Target, octanoyltransferase from Planctomycetota: MTNLRLVNVAVMNSAVKTDSDVVLVESPGRVPFAEIHQHMLDLQAELGTAVDSDLRQRVLLFEPSPVVTLGSGAQGENSILEEAKLSQHGIDRYSVDRGGEATYHGPGQLLAYPVIQLQEHERDLHVLLRNLEEAILLTLGDWNIEGQRDEDNTGVWVGDSKIASVGLSVRRWVTGHGLALYVSGNQEPFQWIIPCGLKNCKITTMESLLGSSVEIPAVEARLKFHLLNLLNRTEVSS

Starting nanobody binder, numbered sequentially along the chain: DVQLVESGGGLVQPGGSLRLSCAASESTFGGKDMAWYRQGPGEQRELVAVIYVFSAPEYADSVKGRFTISRDNAKNMVYLLMSNLRPEDTAVYYCNRNRNGPWGQGTQVTVSS

A model of the two together, with the target as the first chain:
């Protein structure tokens, strides 16, 4: 698998690598989920329909406002156990087009949404989902946390506790959504939903496992490195 | 459909400055990347600058350090401050979301001694 991309570039183009290898990384820090989700949708649609566009592919790295999202596998309102607690805490719900079931996002989670145009050899969603999991596993390894995959479910676990969720949408071969890594913070809202179709899904965070503070920007730097490498993408020089 | 109106062009001496304005009709302007393009006589339109939603602006090498793109989301405006202008900056300037979008009339910038 190594060098195939370099051979293609050298054979087909005597210049440097193509724009298909390049992404703009946007890292706004804490952001309202509705704003960055709409931005993702706009990018996905525009990249999927544009011909000779100057629009760059993206990786969005952010910490969202509190939200419950309902993916394509969710049972609608049947994914909510504690409606009153969601309302009391001002946690809105959105139906989204990613794969998977219901999940919670909020402060202490690091989300990564690659919005990239898949080349023909990249068009295997199972491989993509496993690469997102691999980026998480490598990132956890940088903090000496050994995570595991599950054969039947996307995501990453440590023991019986889930530490990251993974889910994608693809439209006209442009990706959307991606992953959420649970770094820190109060993840109690997971108990108010049926996440990933699992009534007894235990949640953990990097801070909980390590017993000490973990800073989102430090995790973001490592996740960005691993994710770009696994997606075969290079960040735009600015 | 987004409608775009460019203004602020004119005749200026080399080394001078101009500020171009782009009025956009879309009410949710702040959620969009925006760009300036230019087209010289007999040339294709070329990208000059991009202002992103969540990232620093990007500039063509030919204008880097001399031009500044900015926005006012409350007024649905995008600006291009052009400094140290050169004769090769002579062009019709357009704002747009990307190369394939609808184009306005543009605004002429002429840099002449």
């Amino acid at each position: 698998m190594t060098n195939l991309r370099l051979v293609n570039v050298a054979v087909m183009n005597s210049a440097v690598k193509t724009d298909s290898d390049v992404v703009l990384v946007e890292s706004p820090g804490r952001v309202p989920f509705a704003e960055i989700h709409q931005h993702m949708l706009d990018l996905q649609a525009e990249l999927g329909t544009a011909v000779d566009s100057d629009l760059r592919q993206r990786v969005l790295l952010f910490e969202p406002s509190p939200v419950v999202t309902l993916g394509s596998g969710a049972q609608g309102e049947n994914s909510i156990l504690e409606e009153a607690k969601l309302s009391q805490h001002g946690i809105d719900r959105y139906s989204v087009d990613r794969g998977g079931e219901a999940t919670y996002h909020g402060p202490g989670q690091l989300l990564a949404y690659p919005v990239i145009q898949l080349q023909e050899h990249e068009r295997d969603l199972h491989v993509l989902l496993r690469n997102l999991e691999e980026a998480i596993l490598l990132t956890l390894g940088d903090w000496n946390i050994e995570g595991q995959r599950d054969e039947d479910n996307t995501g990453v676990w440590v023991g019986d506790s889930k530490i990251a969720s993974v889910g994608l949408s693809v439209r006209r071969w442009v990706t959307g959504h991606g992953l959420a890594l649970y770094v820190s913070g109060n993840q109690e809202p997971f108990q108010w939903i049926i996440p990933c179709g699992l009534k007894n899904c235990k949640i953990t965070t990097m801070e909980s496992l390590l017993g000490s503070s973990v800073e989102i920007p430090a995790v973001e730097a490592r996740l960005k490195f691993h994710l770009l490498n696994l997606l075969n993408r290079t960040e735009v020089s600015s | 459909d987004v409608q775009l109106v460019e203004s602020g062009g004119g005749l200026v001496q080399p080394g001078g400055s101009l500020r171009l304005s782009c009025a956009a009709s879309e009410s949710t302007f702040g959620g969009k990347d925006m760009a300036w393009y230019r087209q010289g006589p007999g040339e294709q339109r070329e990208l000059v600058a991009v202002i992103y939603v969540f990232s620093a602006p990007e500039y063509a090498d030919s204008v880097k350090g001399r031009f500044t793109i900015s926005r006012d989301n409350a007024k649905n405006m995008v600006y291009l401050l052009m400094s140290n202008l050169r004769p090769e900056d002579t062009a019709v300037y357009y704002c747009n979301r990307n190369r394939n979008g609808p184009w306005g009339q543009g605004t002429q910038v002429t840099v002449s001694s």

All structures and binding outcomes here were predicted by computation, and none was measured in the lab.

## Design 1: G31S, F54N

The binder's G31, in CDR1, only grazed target H39 and D42. F54, in CDR2, lay against target E26, P28, V31, I36 and H39, with a backbone hydrogen bond to E26. Against the starting sequence, the first reference, this pair ranked far lower and gave no reliable pose. A small polar asparagine probably could not cover that largely nonpolar patch, though G31S may have contributed.

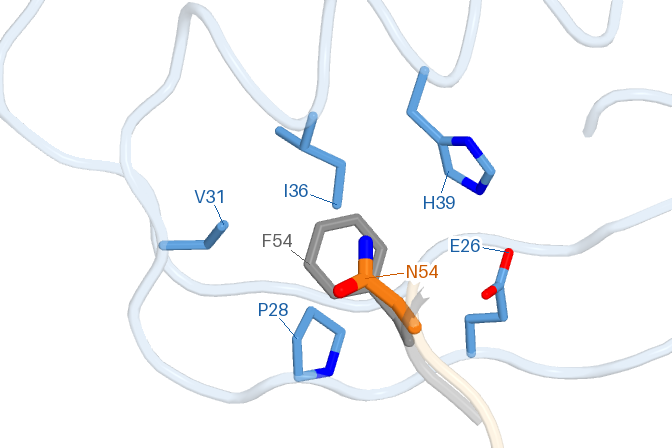
F54N overlaid on the earlier pose near target E26, P28, V31, I36 and H39, with the old side chain gray, the new one orange and target residues blue. Only one of the repeated predictions is pictured each time, with dashes for its possible hydrogen bonds; the discussion ignores those that don't recur across predictions.

## Design 2: Y52F, N98K, N100K

Y52, in CDR2, rested on target L24 and R58. In CDR3, N98 brushed target S53, and N100 skimmed target A50, V51 and D52. The design was predicted to bind much worse. Its placement was uncertain, so the effect of losing the tyrosine hydroxyl could not be separated from that of adding the lysines.

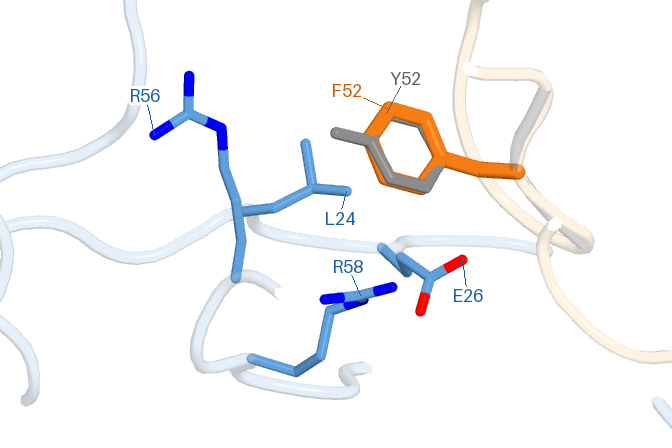
Y52F overlaid on the earlier pose, with target L24, E26, R56 and R58.

## Design 3: Y52Q, F54W, E58S

These swaps changed Y52, over target L24 and R58, F54, on the patch around target I36, and the binder's E58, salt-bridged to target R56. A far weaker binder was expected, and no dependable pose emerged. Removing a ring, enlarging another and giving up a charge pair could each have hurt.

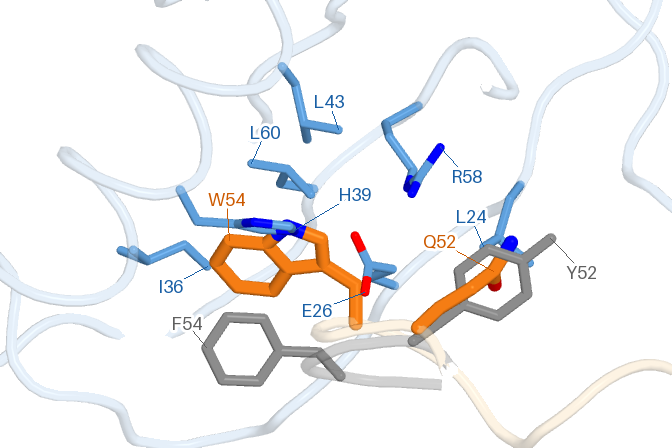
F54W and Y52Q overlaid on the earlier pose, with target L24, E26, I36, H39 and R58.

## Design 4: F54K

Here F54 alone was replaced, exchanging the ring that contacted target P28, V31 and I36 for a flexible, charged chain. The design ranked far below the reference, and the model could not place it with confidence. Although target E26 offered an opposite charge nearby, the site seemed to need a broad nonpolar surface more.

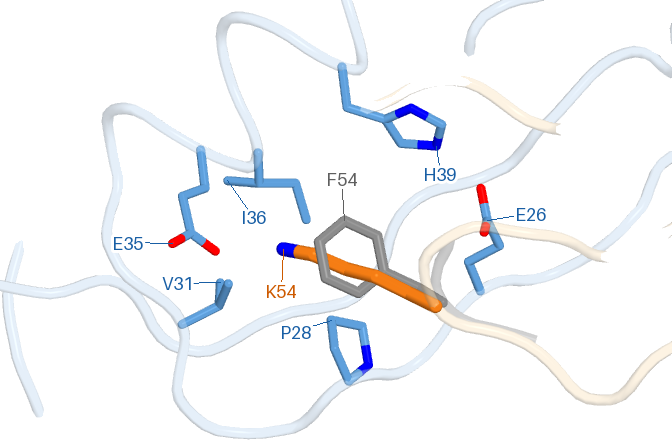
F54K overlaid on the earlier pose, with target E26, P28, V31, I36 and H39.

## Design 5: G31R, V53L, N98M

G31 and N98 had only glancing contacts, with target H39 and D42 and with target S53 respectively, while V53 in CDR2 leaned on target H39. This combination was predicted to bind better and became the reference.

R31 still touched little, and L53 stayed on H39. M98 settled against target D54 and L55, forming a backbone-to-backbone hydrogen bond with D54. The binder's K32 also gained a salt bridge to target E46, while R99 and N100 reached target S53 and L55 respectively. A closer fit of CDR3 was a plausible cause, but no swap was tested alone.

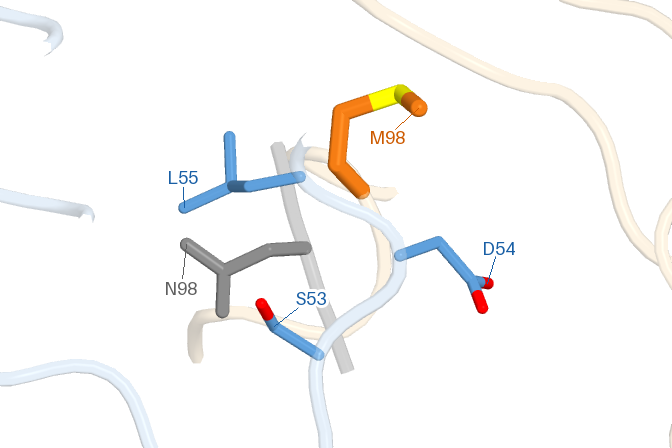
N98M beside target S53, D54 and L55.

## Design 6: R99F

R99, in CDR3, touched target S53 and formed a salt bridge with target D54. With phenylalanine there, the design ranked lower. The ring lay on target E46 and A50 instead, and M98 gained a backbone hydrogen bond to S53. However, Y52 lost a hydrogen bond to target R56, and N100 left target L55. The new packing apparently did not repay these losses and the missing charge pair.

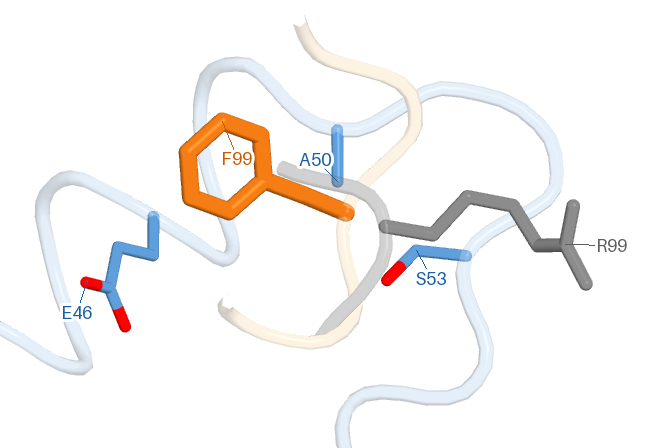
R99F with target E46, A50 and S53, the old binder overlaid on the new pose.

## Design 7: Y52K, L53E, F54V

In the reference, Y52 contacted target L24 and hydrogen-bonded to R56, L53 met target H39, and F54 covered the patch beside it. Replacing all three was predicted to weaken binding greatly, and left no credible pose. CDR2 probably lost too much nonpolar surface, and the lysine may also have been repelled by target R56 and R58.

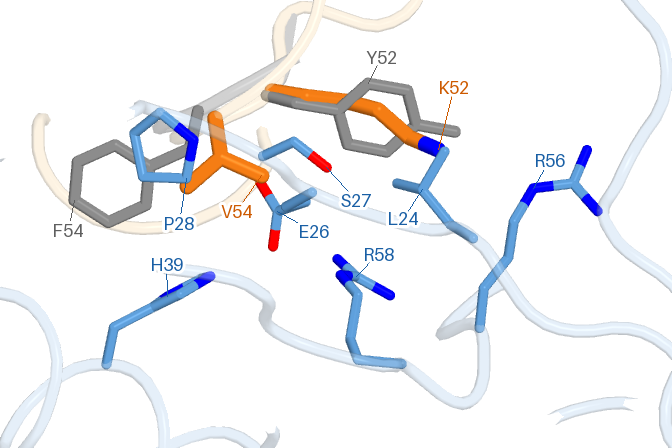
F54V and Y52K overlaid on the earlier pose, with target L24, E26, P28, H39, R56 and R58.

## Design 8: Y52V

This swap isolated Y52, which bridged target L24 and R56. The result was expected to be a much weaker binder, with no trustworthy placement. Valine kept some nonpolar character but lacked the ring, reach and hydroxyl, suggesting that hydrophobicity alone was not enough here.

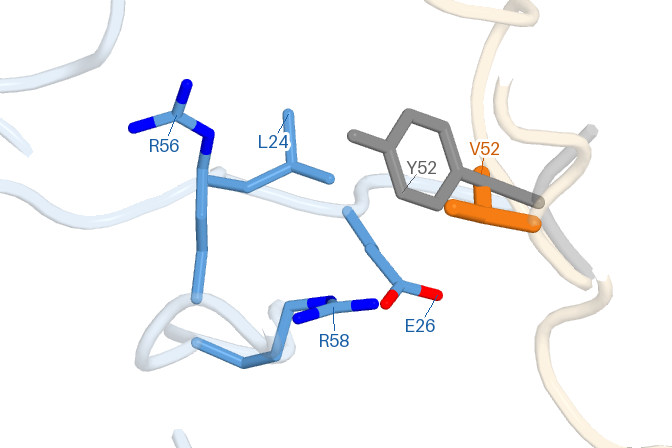
Y52V near target L24, E26, R56 and R58.

## Design 9: S55V

The binder's small S55, in CDR2, sat against target L24. Putting valine there sent the design far down the ranking. V55 touched both L24 and E26, but F54 lost its backbone hydrogen bond to E26. R99 also left target S53 and D54 to pair with E46. The branched side chain likely crowded the target strand and shifted the binder.

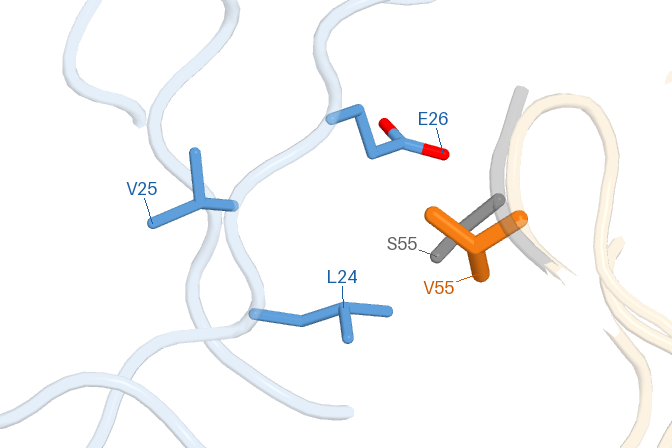
S55V against target L24, V25 and E26.

## Design 10: S55A, R97H

S55, next to target L24, was changed together with CDR3's R97, which formed a salt bridge with target E46. The pair ranked higher, and both swaps were carried into the new reference.

A55 kept the L24 contact, H97 hydrogen-bonded to E46 and lay against it, and R99 added packing on target D54. Alanine may have suited the leucine without valine's bulk, and histidine may have fitted E46 more snugly, but their shares of the gain were unresolved.

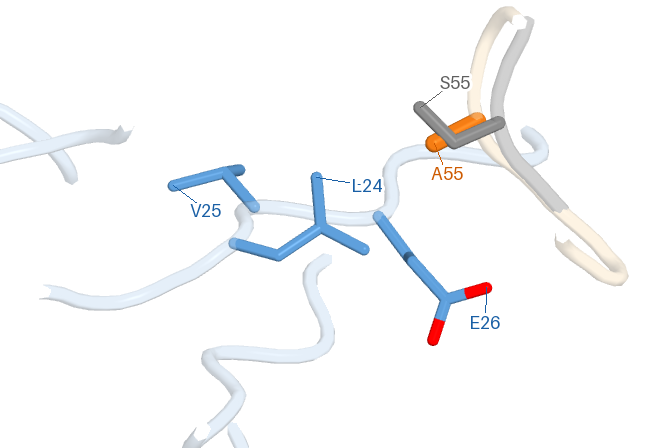
S55A against target L24, V25 and E26.

## Design 11: L53N, N100Y

L53 rested on target H39, and N100 on target S53 and L55. After these swaps, predicted binding was far worse and the pose was unreliable. Asparagine may have been too polar for the face of H39, or tyrosine too bulky for its site.

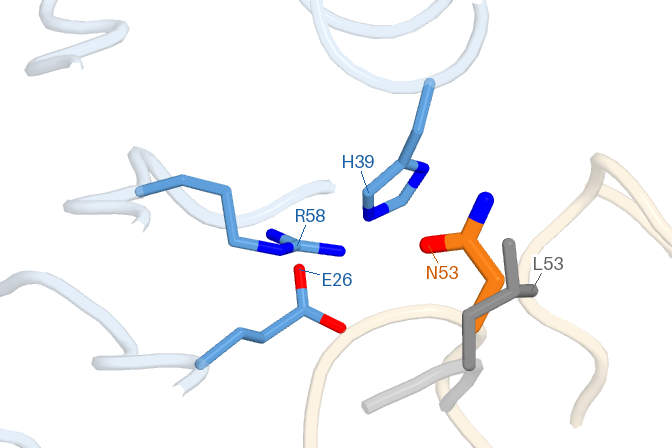
L53N overlaid on the earlier pose, with target E26, H39 and R58.

## Design 12: F54M

F54 by now touched target E35 as well as E26, P28, V31, I36 and H39. The methionine version ranked much lower. It retained the backbone hydrogen bond and the contacts with E26, P28 and I36, but lost V31, E35 and H39. A slender nonpolar chain apparently could not fill the site as a flat ring did.

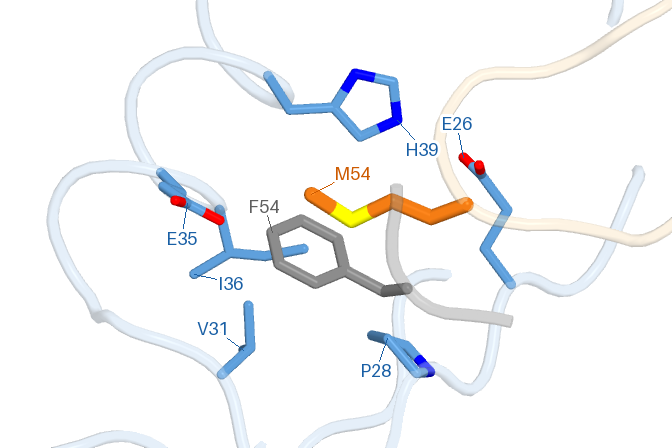
F54M among target E26, P28, V31, E35, I36 and H39.

## Design 13: F54Y

This swap added just a hydroxyl to the ring lying on target P28, V31 and I36. The design was expected to be a weaker binder, though the drop was smaller than with methionine. Y54 kept the ring's contacts except target E35. Y52 traded its bond to target R56 for contact with R58, and R99 packed less on D54. The hydroxyl may have been awkward to accommodate, nudging the whole binder.

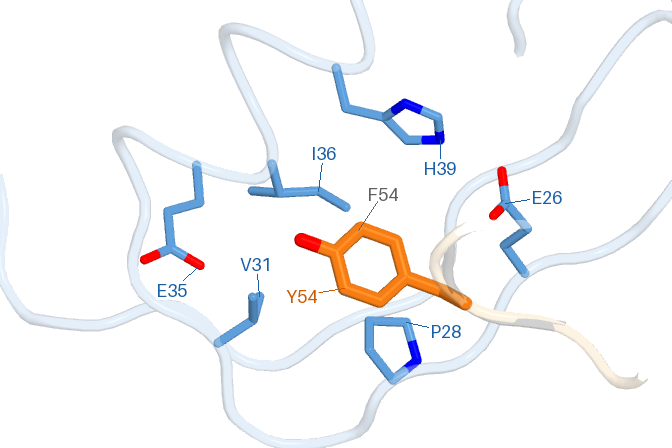
F54Y among target E26, P28, V31, E35, I36 and H39.

## Design 14: K32N, A55V, R99N

K32, in CDR1, and R99 formed salt bridges with target E46 and D54 respectively, and A55 touched target L24. The triple swap was predicted to bind far worse. N32 only grazed target D42 and E46, V55 moved onto E26, and N99 hydrogen-bonded to the backbone of target D52. Y52 also lost its bond to R56. Both the missing salt bridges and the valine, already unfavorable in design 9, were plausible causes.

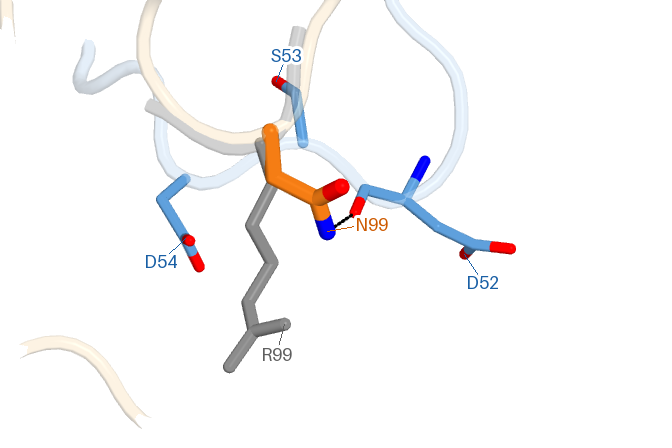
R99N near target D52, S53 and D54.

## Design 15: N100L

N100 lay against target S53 and L55. With leucine in its place, the design was expected to be a stronger binder and took over as the reference. L100 kept both contacts and extended to target E46 and A50. A similarly sized but nonpolar side chain probably fitted better between A50 and L55, without an amide to bury.

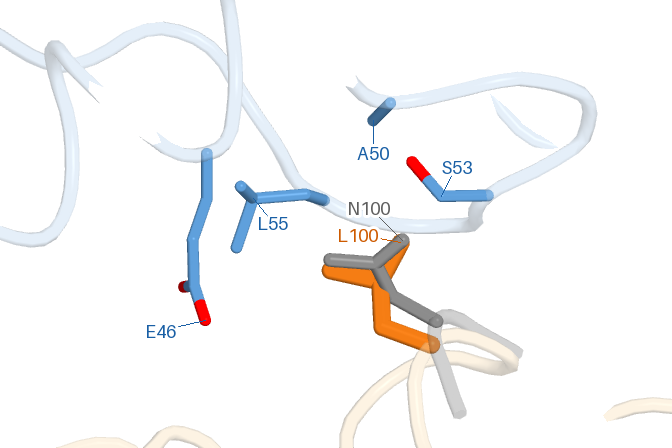
N100L among target E46, A50, S53 and L55.

## Design 16: R99Y

R99 lay along target D54 and was salt-bridged to it. The tyrosine variant ranked far lower. Y99 turned toward target D42, E46 and L55, and L100 lost its E46 contact. As with phenylalanine, the ring found other partners but gave up the charge pair, and here it may also have displaced its neighbor.

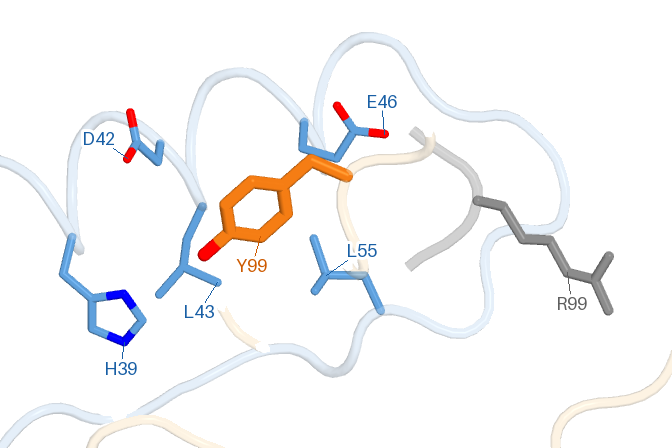
R99Y with target H39, D42, L43, E46 and L55, the old binder overlaid on the new pose.

## What the target wanted

Design 15 was the best overall, carrying G31R, V53L, S55A, R97H, N98M and N100L. It ranked far above the start and had a confidently predicted interface.

Final sequence: DVQLVESGGGLVQPGGSLRLSCAASESTFGRKDMAWYRQGPGEQRELVAVIYLFAAPEYADSVKGRFTISRDNAKNMVYLLMSNLRPEDTAVYYCNHMRLGPWGQGTQVTVSS

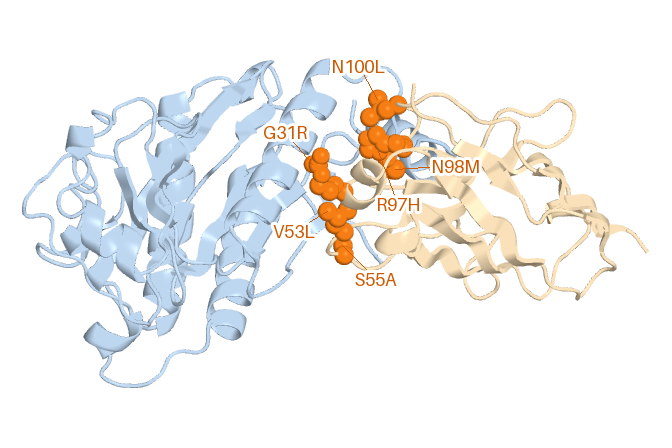
The final complex, with the target pale blue, the binder pale orange and the changed side chains as orange spheres.

In CDR2, the predictions favored phenylalanine at binder position 54, covering target P28, V31, I36 and H39 while bonding through its backbone to E26. They also favored tyrosine at 52 over target L24 and R58, and a small residue at 55. Leucine at 53, on target H39, was accepted as part of a group.

In CDR3, they favored arginine at 99 for target D54 and leucine at 100 between target A50 and L55. H97 on target E46 and M98 along D54 and L55 belonged to improved designs but were never tested alone. The final model also paired binder R31, K32, D33 and E58 with the oppositely charged target D42, E46, R58 and R56 respectively, and framework Y37 hydrogen-bonded to target D54.

The predictions argued against replacing F54, even with close relatives, against valine at 52 or 55, and against aromatic rings at 99. Added packing appeared to help when it left the existing anchors in place.